Student: The target is CpcD, from the Terrabacteria group: MPSIESPVQICCPRLPLAIYREVRAHLRQVEGVEVELLPQMSLQFDYLQSQVGGIDIRYTQAATTQSVERVGQILAYYGDRYGSWQAI

The starting nanobody is: EVQLVESGGGLVQPGGSLRLSCAASGFTIILYAMSWVRQAPGKGLEWIGRILTVGVTSYNPSLQSLVTISRDNSKNTLYLQMNSLRAEDTATYYCARGSRTRRRVLEYWGQGTTVTVSS

A model of the two together, with the target as the first chain:
């Protein structure tokens, strides 16, 4: 078995926890998409930094091209409003 | 059959701009991370950047102010926009497809297109 799966891992450093939860909920509605929030790994003090370190997006066998397009649309909506997503 | 064909290379003056294209066939580019890599004459490979399946881009920090990666999913084509070109940007430019399952693995490569930056 391959030991490493490296799905899409992204962050928006200033995105509030409540919005991360909203993003996760929206993405989870997409066919074939599994989503989890990543813990904050930084020890830096910053009141504006989210307690969530990012988001992990994985595609199952049920995912289609439409699934990937829809995930991109959802992420773009939040990126436009809260700041651009960055790859981890 | 997976195929990647780069185009748009050529001779350009210092300070100029150039857009490279990578036409993909045999797969749908939105399903894969896609990368640009270059190799200057006599040098090793230098990773330029990538666009993830979700449209997020990531760049080599030394190049990020000079380059922009985009794609047109309806044309199944990846692009590299380069600005403020210098002689040191003379290289063969390759597009490459990432692994669907393995991070930072480039499984398929094009044959490359050559950019020469010269007065």
């Amino acid at each position: 078995m391959p030991s490493i799966e490296s799905p899409v891992q992204i962050c928006c450093p200033r995105l509030p926890l409540a919005i991360y939860r909203e993003v996760r909920a929206h993405l989870r509605q997409v066919e074939g998409v599994e989503v989890e929030l990543l813990p904050q790994m930084s020890l830096q003090f910053d009141y504006l930094q989210s307690q969530v370190g990012g988001i992990d997006i994985r595609y199952t066998q049920a995912a289609t091209t439409q699934s990937v397009e829809r995930v991109g649309q959802i992420l773009a909506y939040y990126g436009d409003r809260y700041g651009s997503w960055q790859a981890i | 059959e997976v195929q990647l064909v780069e185009s748009g290379g050529g001779l350009v003056q210092p300070g100029g701009s150039l857009r490279l294209s990578c036409a993909a066939s045999g797969f749908t580019i939105i399903l894969y991370a896609m990368s640009w890599v270059r190799q200057a004459p006599g040098k090793g490979l230098e990773w330029i950047g990538r666009i993830l399946t979700v449209g997020v881009t990531s760049y080599n920090p030394s190049l990020q102010s000079l380059v922009t990666i985009s794609r047109d999913n309806s044309k199944n084509t990846l692009y590299l926009q380069m600005n403020s070109l210098r002689a040191e940007d003379t290289a063969t430019y390759y597009c490459a497809r990432g692994s669907r399952t393995r991070r930072r693995v480039l499984e398929y490569w094009g044959q490359g297109t050559t950019v020469t930056v010269s007065s």

Nothing here is measured in a lab: the structures are computed, and each effect is judged from how a model rates the predicted interface.

Numbering each chain sequentially, should I expect L52Q in the binder's CDR2 to leave binding intact, or change it?

Tutor: Change it, for the worse, according to the prediction. Neither the start nor this variant is placed reliably on the target, so there are no trustworthy contacts to explain why. L52 stays.

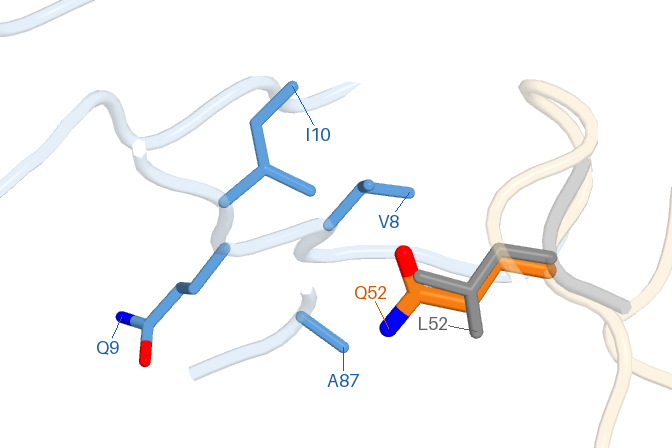
L52Q near target V8, Q9, I10 and A87, with the old side chain in gray, the new one in orange and the target's residues in blue. Only one of the repeated predictions is pictured each time, with dashes for its possible hydrogen bonds; the text counts only contacts that most of the models share.

Student: At the same position, would L52H be a gain or a loss for binding?

Tutor: A predicted loss. The binder's placement is still uncertain. Two polar replacements both trailing leucine hint that the position prefers a nonpolar side chain. The start remains the best design so far.

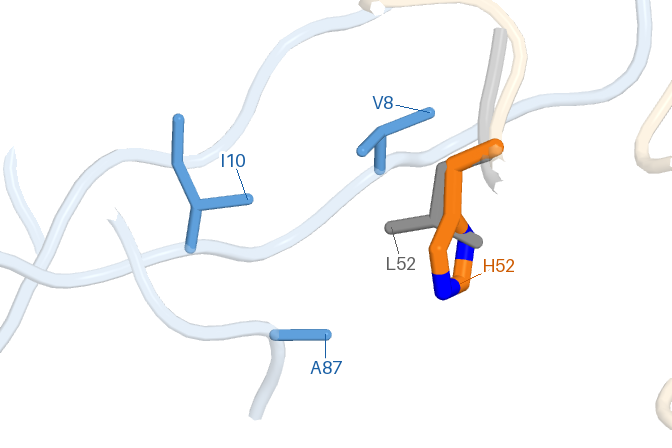
L52H, with target V8, I10 and A87.

Student: Explain how T53S, next door in CDR2, changes binding.

Tutor: It boosts predicted binding, and the binder now has a well-defined position. S53 rests against E5 in a target loop and hydrogen-bonds to it through both backbone and side chain. Serine keeps threonine's hydroxyl without its methyl group, which may let it fit more closely, though there is no reliable earlier structure for comparison. T53S is carried forward.

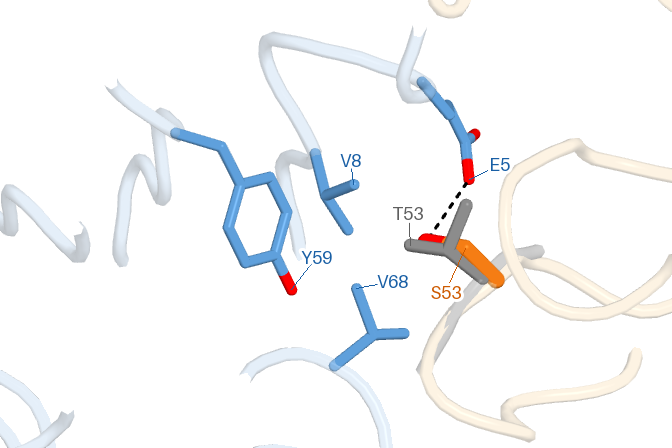
T53S, with target E5, V8, Y59 and V68.

Student: How would you describe the impact of I30R, in CDR1, on binding?

Tutor: Strongly negative, the model suggests. Binder I30 lies against T65, V68 and E69 on a target helix, whereas with arginine the complex is no longer modelled with confidence. Pairing with E69 might look attractive, but a charge is probably unwelcome beside the nonpolar V68. I30 stays.

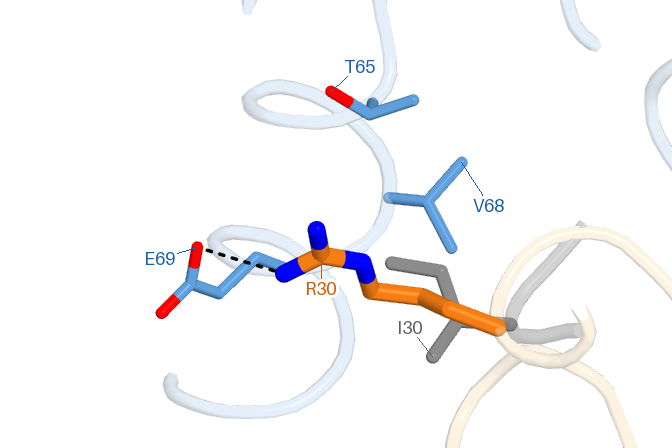
I30R beside target T65, V68 and E69.

Student: Should I expect T28N, also in CDR1, to preserve binding or alter it?

Tutor: Preserve it, by the prediction. Threonine and asparagine both only graze target T65, as suits a position at the rim. Binder I30 loses its contact with T65 at no apparent cost. The mutation is not kept.

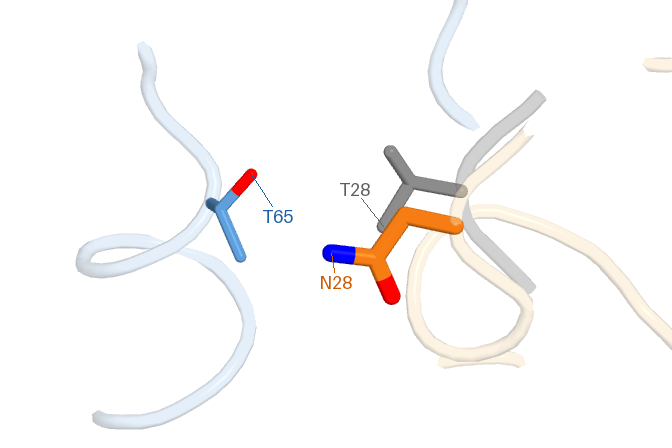
T28N beside target T65.

Student: Would I30M be a gain or a loss for binding to CpcD?

Tutor: A predicted gain. Methionine meets the same target residues as isoleucine, T65, V68 and E69, so the contacts alone do not explain it. Its flexible, unbranched chain may follow the helix surface more comfortably. I30M joins T53S in the best design so far.

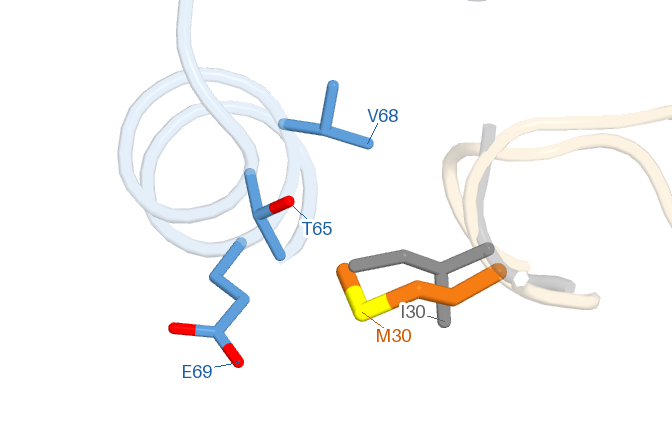
I30M, with target T65, V68 and E69.

Student: Briefly, how does V54T in CDR2 change binding?

Tutor: It leaves predicted binding about as is. Binder V54 sits against a hydrophobic patch of target V8, V71 and L75, while threonine keeps only L75. Their similar branched shapes may explain why the swap is tolerated despite the reduced contact. V54 stays.

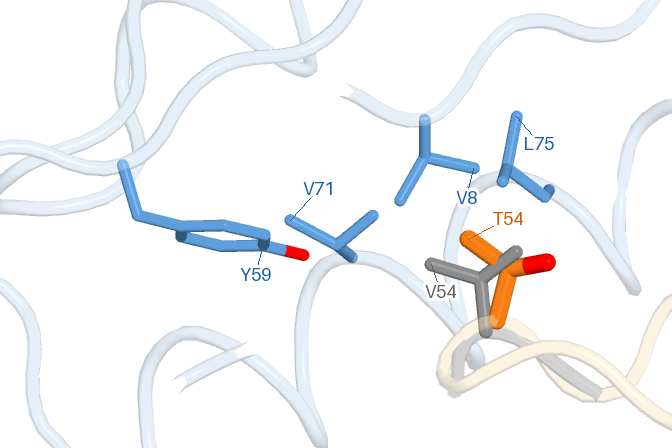
V54T among target V8, Y59, V71 and L75.

Student: How would you describe the impact of Y32M, in CDR1?

Tutor: Positive, most likely, going by the model. Binder Y32 leans on target S3, and methionine reaches both S3 and I4. Its neighbour, binder L31, also picks up target T65. A slimmer nonpolar chain plausibly fits against I4 more easily than a rigid ring does. Y32M is carried forward.

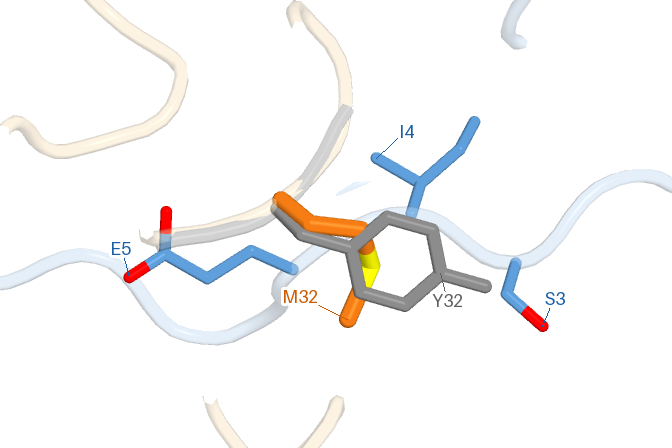
Y32M along target S3, I4 and E5.

Student: Should I expect L31D, one residue back, to leave binding intact, or change it?

Tutor: Change it, much for the worse, in the prediction. Binder L31 bridges P2 and I4 in the target's N-terminal loop and T65 and V68 on its helix, while its backbone hydrogen-bonds to that of target E5. Aspartate keeps that bond and adds one to T65, but loses P2 and V68. Burying a charge in this largely nonpolar site probably costs far more than the new bond returns. L31 stays.

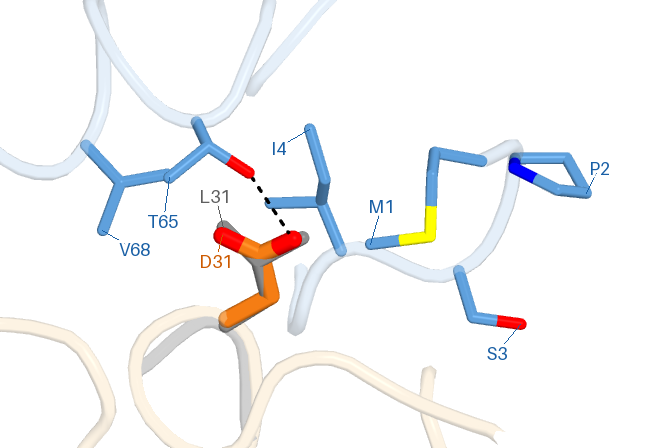
L31D among target P2, I4, T65 and V68.

Student: Would A33Y, in CDR1, be a gain or a loss?

Tutor: A loss in modelled binding. Binder A33 only brushes target E5. Tyrosine presses against it, but binder V56 comes away from I10 on a target strand. The ring may be nudging CDR2 out of place, so more local contact need not mean a better interface. A33 stays.

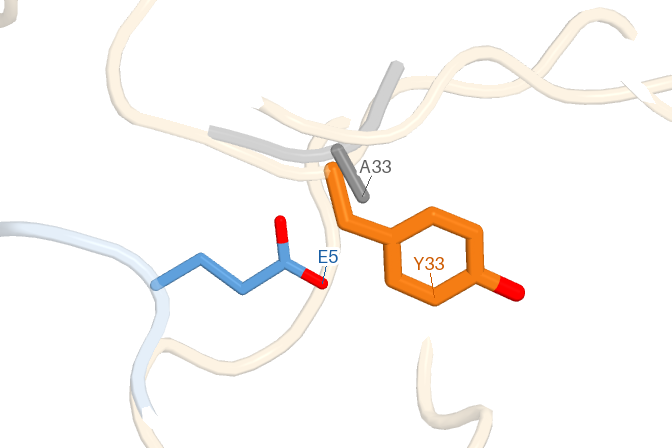
A33Y beside target E5.

Student: Explain what L31Y does to binding.

Tutor: It erodes predicted binding. Tyrosine retains all of leucine's partners and adds a hydrogen bond to target T65. On either side, however, binder M30 loses target T65 and binder M32 loses target S3. The larger residue seems to fit at its neighbours' expense, and leucine is retained.

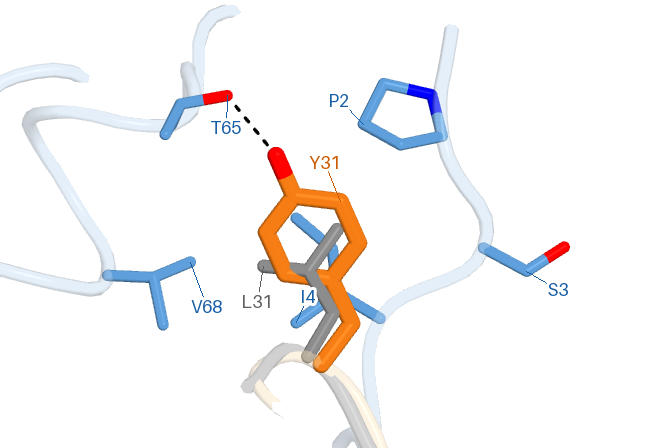
L31Y, with target P2, S3, I4, T65 and V68.

Student: How would you describe the impact of M30L on binding?

Tutor: Negligible, as far as the model can tell. Leucine keeps methionine's contacts with target V68 and E69 and gives up T65. Nonpolar cover of that part of the helix may matter more than reaching T65. The best design so far keeps M30.

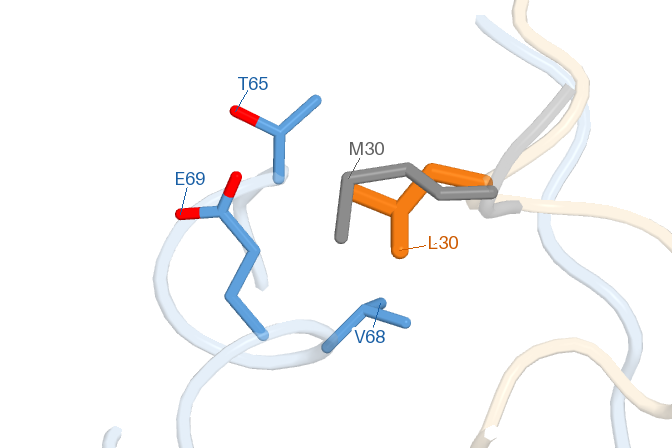
M30L beside target T65, V68 and E69.

Student: In CDR3, should I expect R103S to leave binding intact, or change it?

Tutor: Change it, for the better, by the prediction. Binder R103 hydrogen-bonds to the backbone of target I88, while serine gives that up and only skims target E5. The gains lie elsewhere: binder L52 settles against E5, and binder R100 trades its contact with target S3 for a hydrogen bond to the backbone of target S6. A small residue may give the loops room to seat themselves. R103S is carried forward.

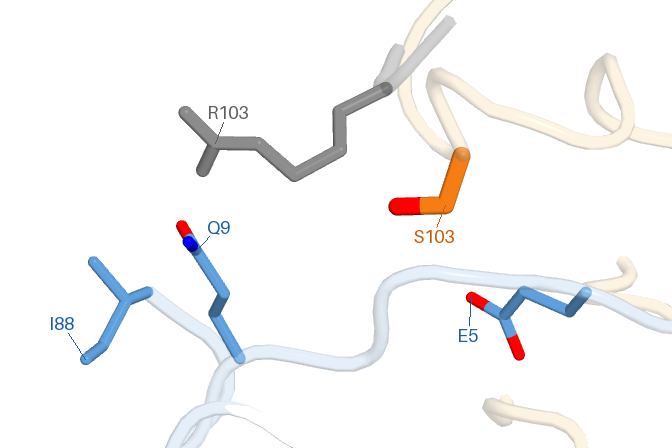
R103S, with target E5, Q9 and I88.

Student: On this updated background, would V54T be a gain or a loss?

Tutor: Neither one, in the model. Valine now touches target V71 and L75, and threonine again holds only L75. The position appears to accept a hydroxyl in place of a methyl group without benefiting from it. V54 stays.

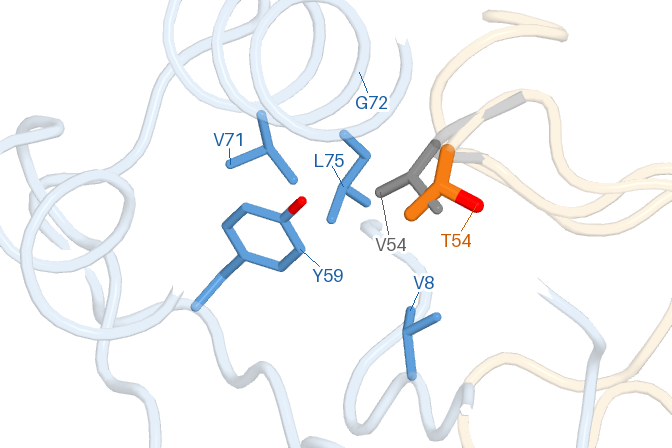
V54T, with target V8, Y59, V71, G72 and L75.

Student: How does M32N change binding?

Tutor: It sharply erodes predicted binding. Methionine's packing with target S3 and I4 disappears, and asparagine scarcely reaches target E5. In CDR3, R100 and R104 also lose hydrogen bonds to the target backbone at S6 and I88, respectively. A short polar side chain seems unable to cover I4, with effects that spread beyond its own loop. M32 stays.

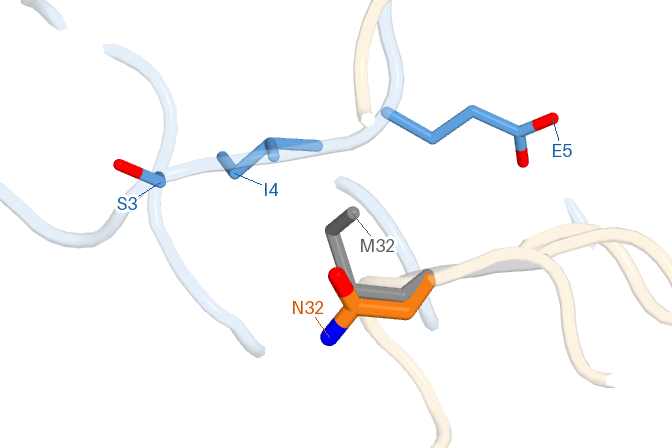
M32N along target S3, I4 and E5.

Student: How would you describe the impact of A33I?

Tutor: Very negative, the prediction says. Isoleucine makes fuller contact with target E5 than alanine does, but binder L31, L52 and V54 lose target T65, E5 and V71, respectively. Together with the tyrosine variant, this suggests there is little spare room at position 33. Alanine is retained.

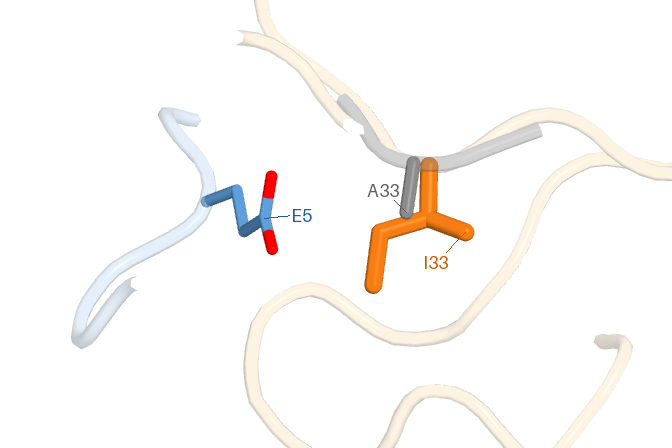
A33I beside target E5.

Student: Should I expect M32Y, restoring the starting residue, to preserve binding or alter it?

Tutor: Alter it, for the worse, in the model. Tyrosine keeps target S3 but lets go of I4. Binder L52 loses target E5, and binder R100 returns to target S3, giving up its recently gained hydrogen bond to S6. This supports the idea that reaching I4 matters at position 32. M32 stays.

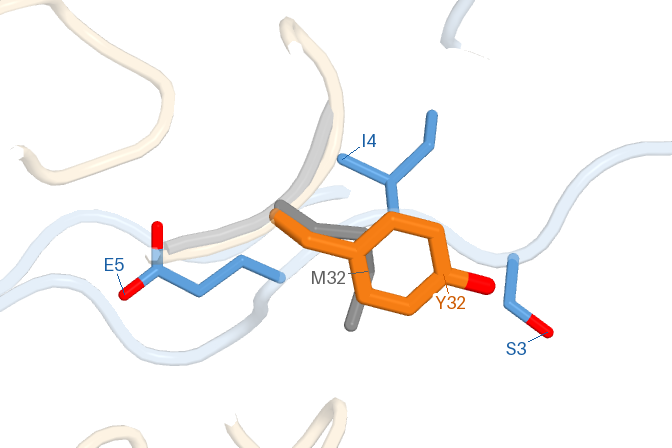
M32Y, with target S3, I4 and E5.

Student: Would L31Q be a gain or a loss for binding?

Tutor: A predicted loss. Glutamine keeps the backbone bond with target E5 and hydrogen-bonds to T65, but of leucine's packing partners only I4 remains. Binder L52 also loses E5. The setback is milder than with aspartate, perhaps because glutamine carries no charge. L31 stays.

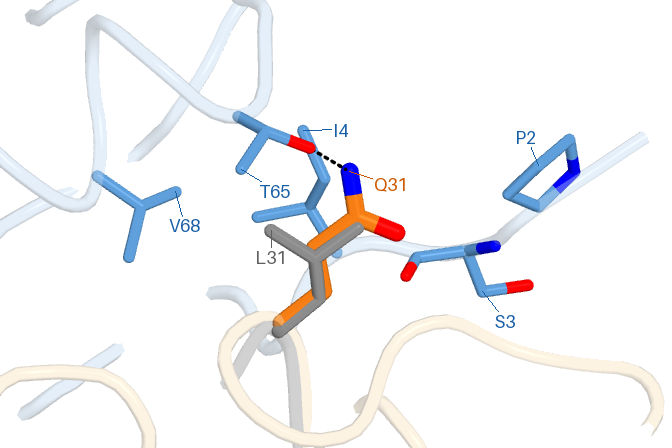
L31Q among target P2, S3, I4, T65 and V68.

Student: Explain briefly how S103F changes binding.

Tutor: It erodes predicted binding severely. Where serine hardly meets target E5, phenylalanine lies against target I88. Binder L52 loses E5, and binder R100 swaps its hydrogen bond to the target's S6 backbone for contact with S3. Arginine at 103 shows much the same arrangement, so bulk here probably interferes with better contacts elsewhere. S103 stays.

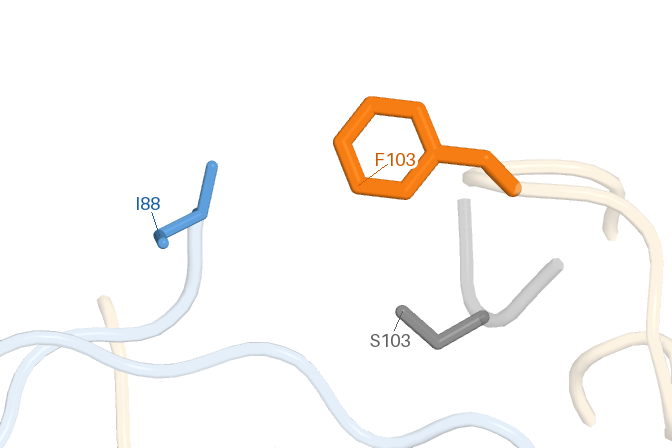
S103F beside target I88, with the old binder laid onto the new pose.

Student: Which design ranks best overall?

Tutor: The one carrying I30M, Y32M, T53S and R103S. It ranks far above the start, and its interface is predicted with confidence. Its sequence is: EVQLVESGGGLVQPGGSLRLSCAASGFTIMLMAMSWVRQAPGKGLEWIGRILSVGVTSYNPSLQSLVTISRDNSKNTLYLQMNSLRAEDTATYYCARGSRTRSRVLEYWGQGTTVTVSS

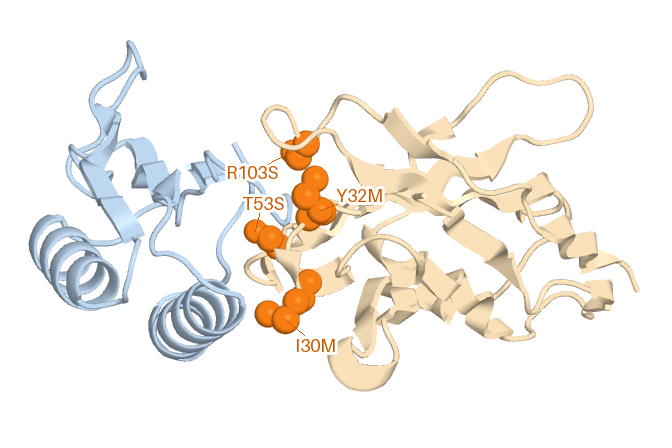
The whole final complex, with the target in pale blue, the binder in pale orange and the side chains that differ from the start as orange spheres.

Student: What does this target want from a binder?

Tutor: The predictions favor a nonpolar stretch of CDR1 spanning the target's N-terminal loop and helix. That means methionine or leucine at 30 against target V68 and E69, leucine at 31 among target P2, I4, T65 and V68, and methionine at 32 reaching target S3 and I4.

In CDR2 they favor serine at 53, which joins the L31 backbone in hydrogen-bonding to target E5. Around it, L52 meets target E5 and A87, valine or threonine at 54 meets target L75, and V56 covers target I10, W85 and Q86. In CDR3 they favor a small residue at 103, with R100 and R104 bonding to the target backbone at S6 and I88. The roles of binder V56, R100 and R104 rest on modelled contacts alone, since no variant changes them.

They disfavor arginine at 30, charged or polar replacements at 31, asparagine or tyrosine at 32, polar residues at 52, and bulk at 33 or 103. An added hydrogen bond is not enough to recommend a mutation: every replacement at 31 gains one to target T65, yet each gives up packing somewhere and is predicted to bind less well than leucine.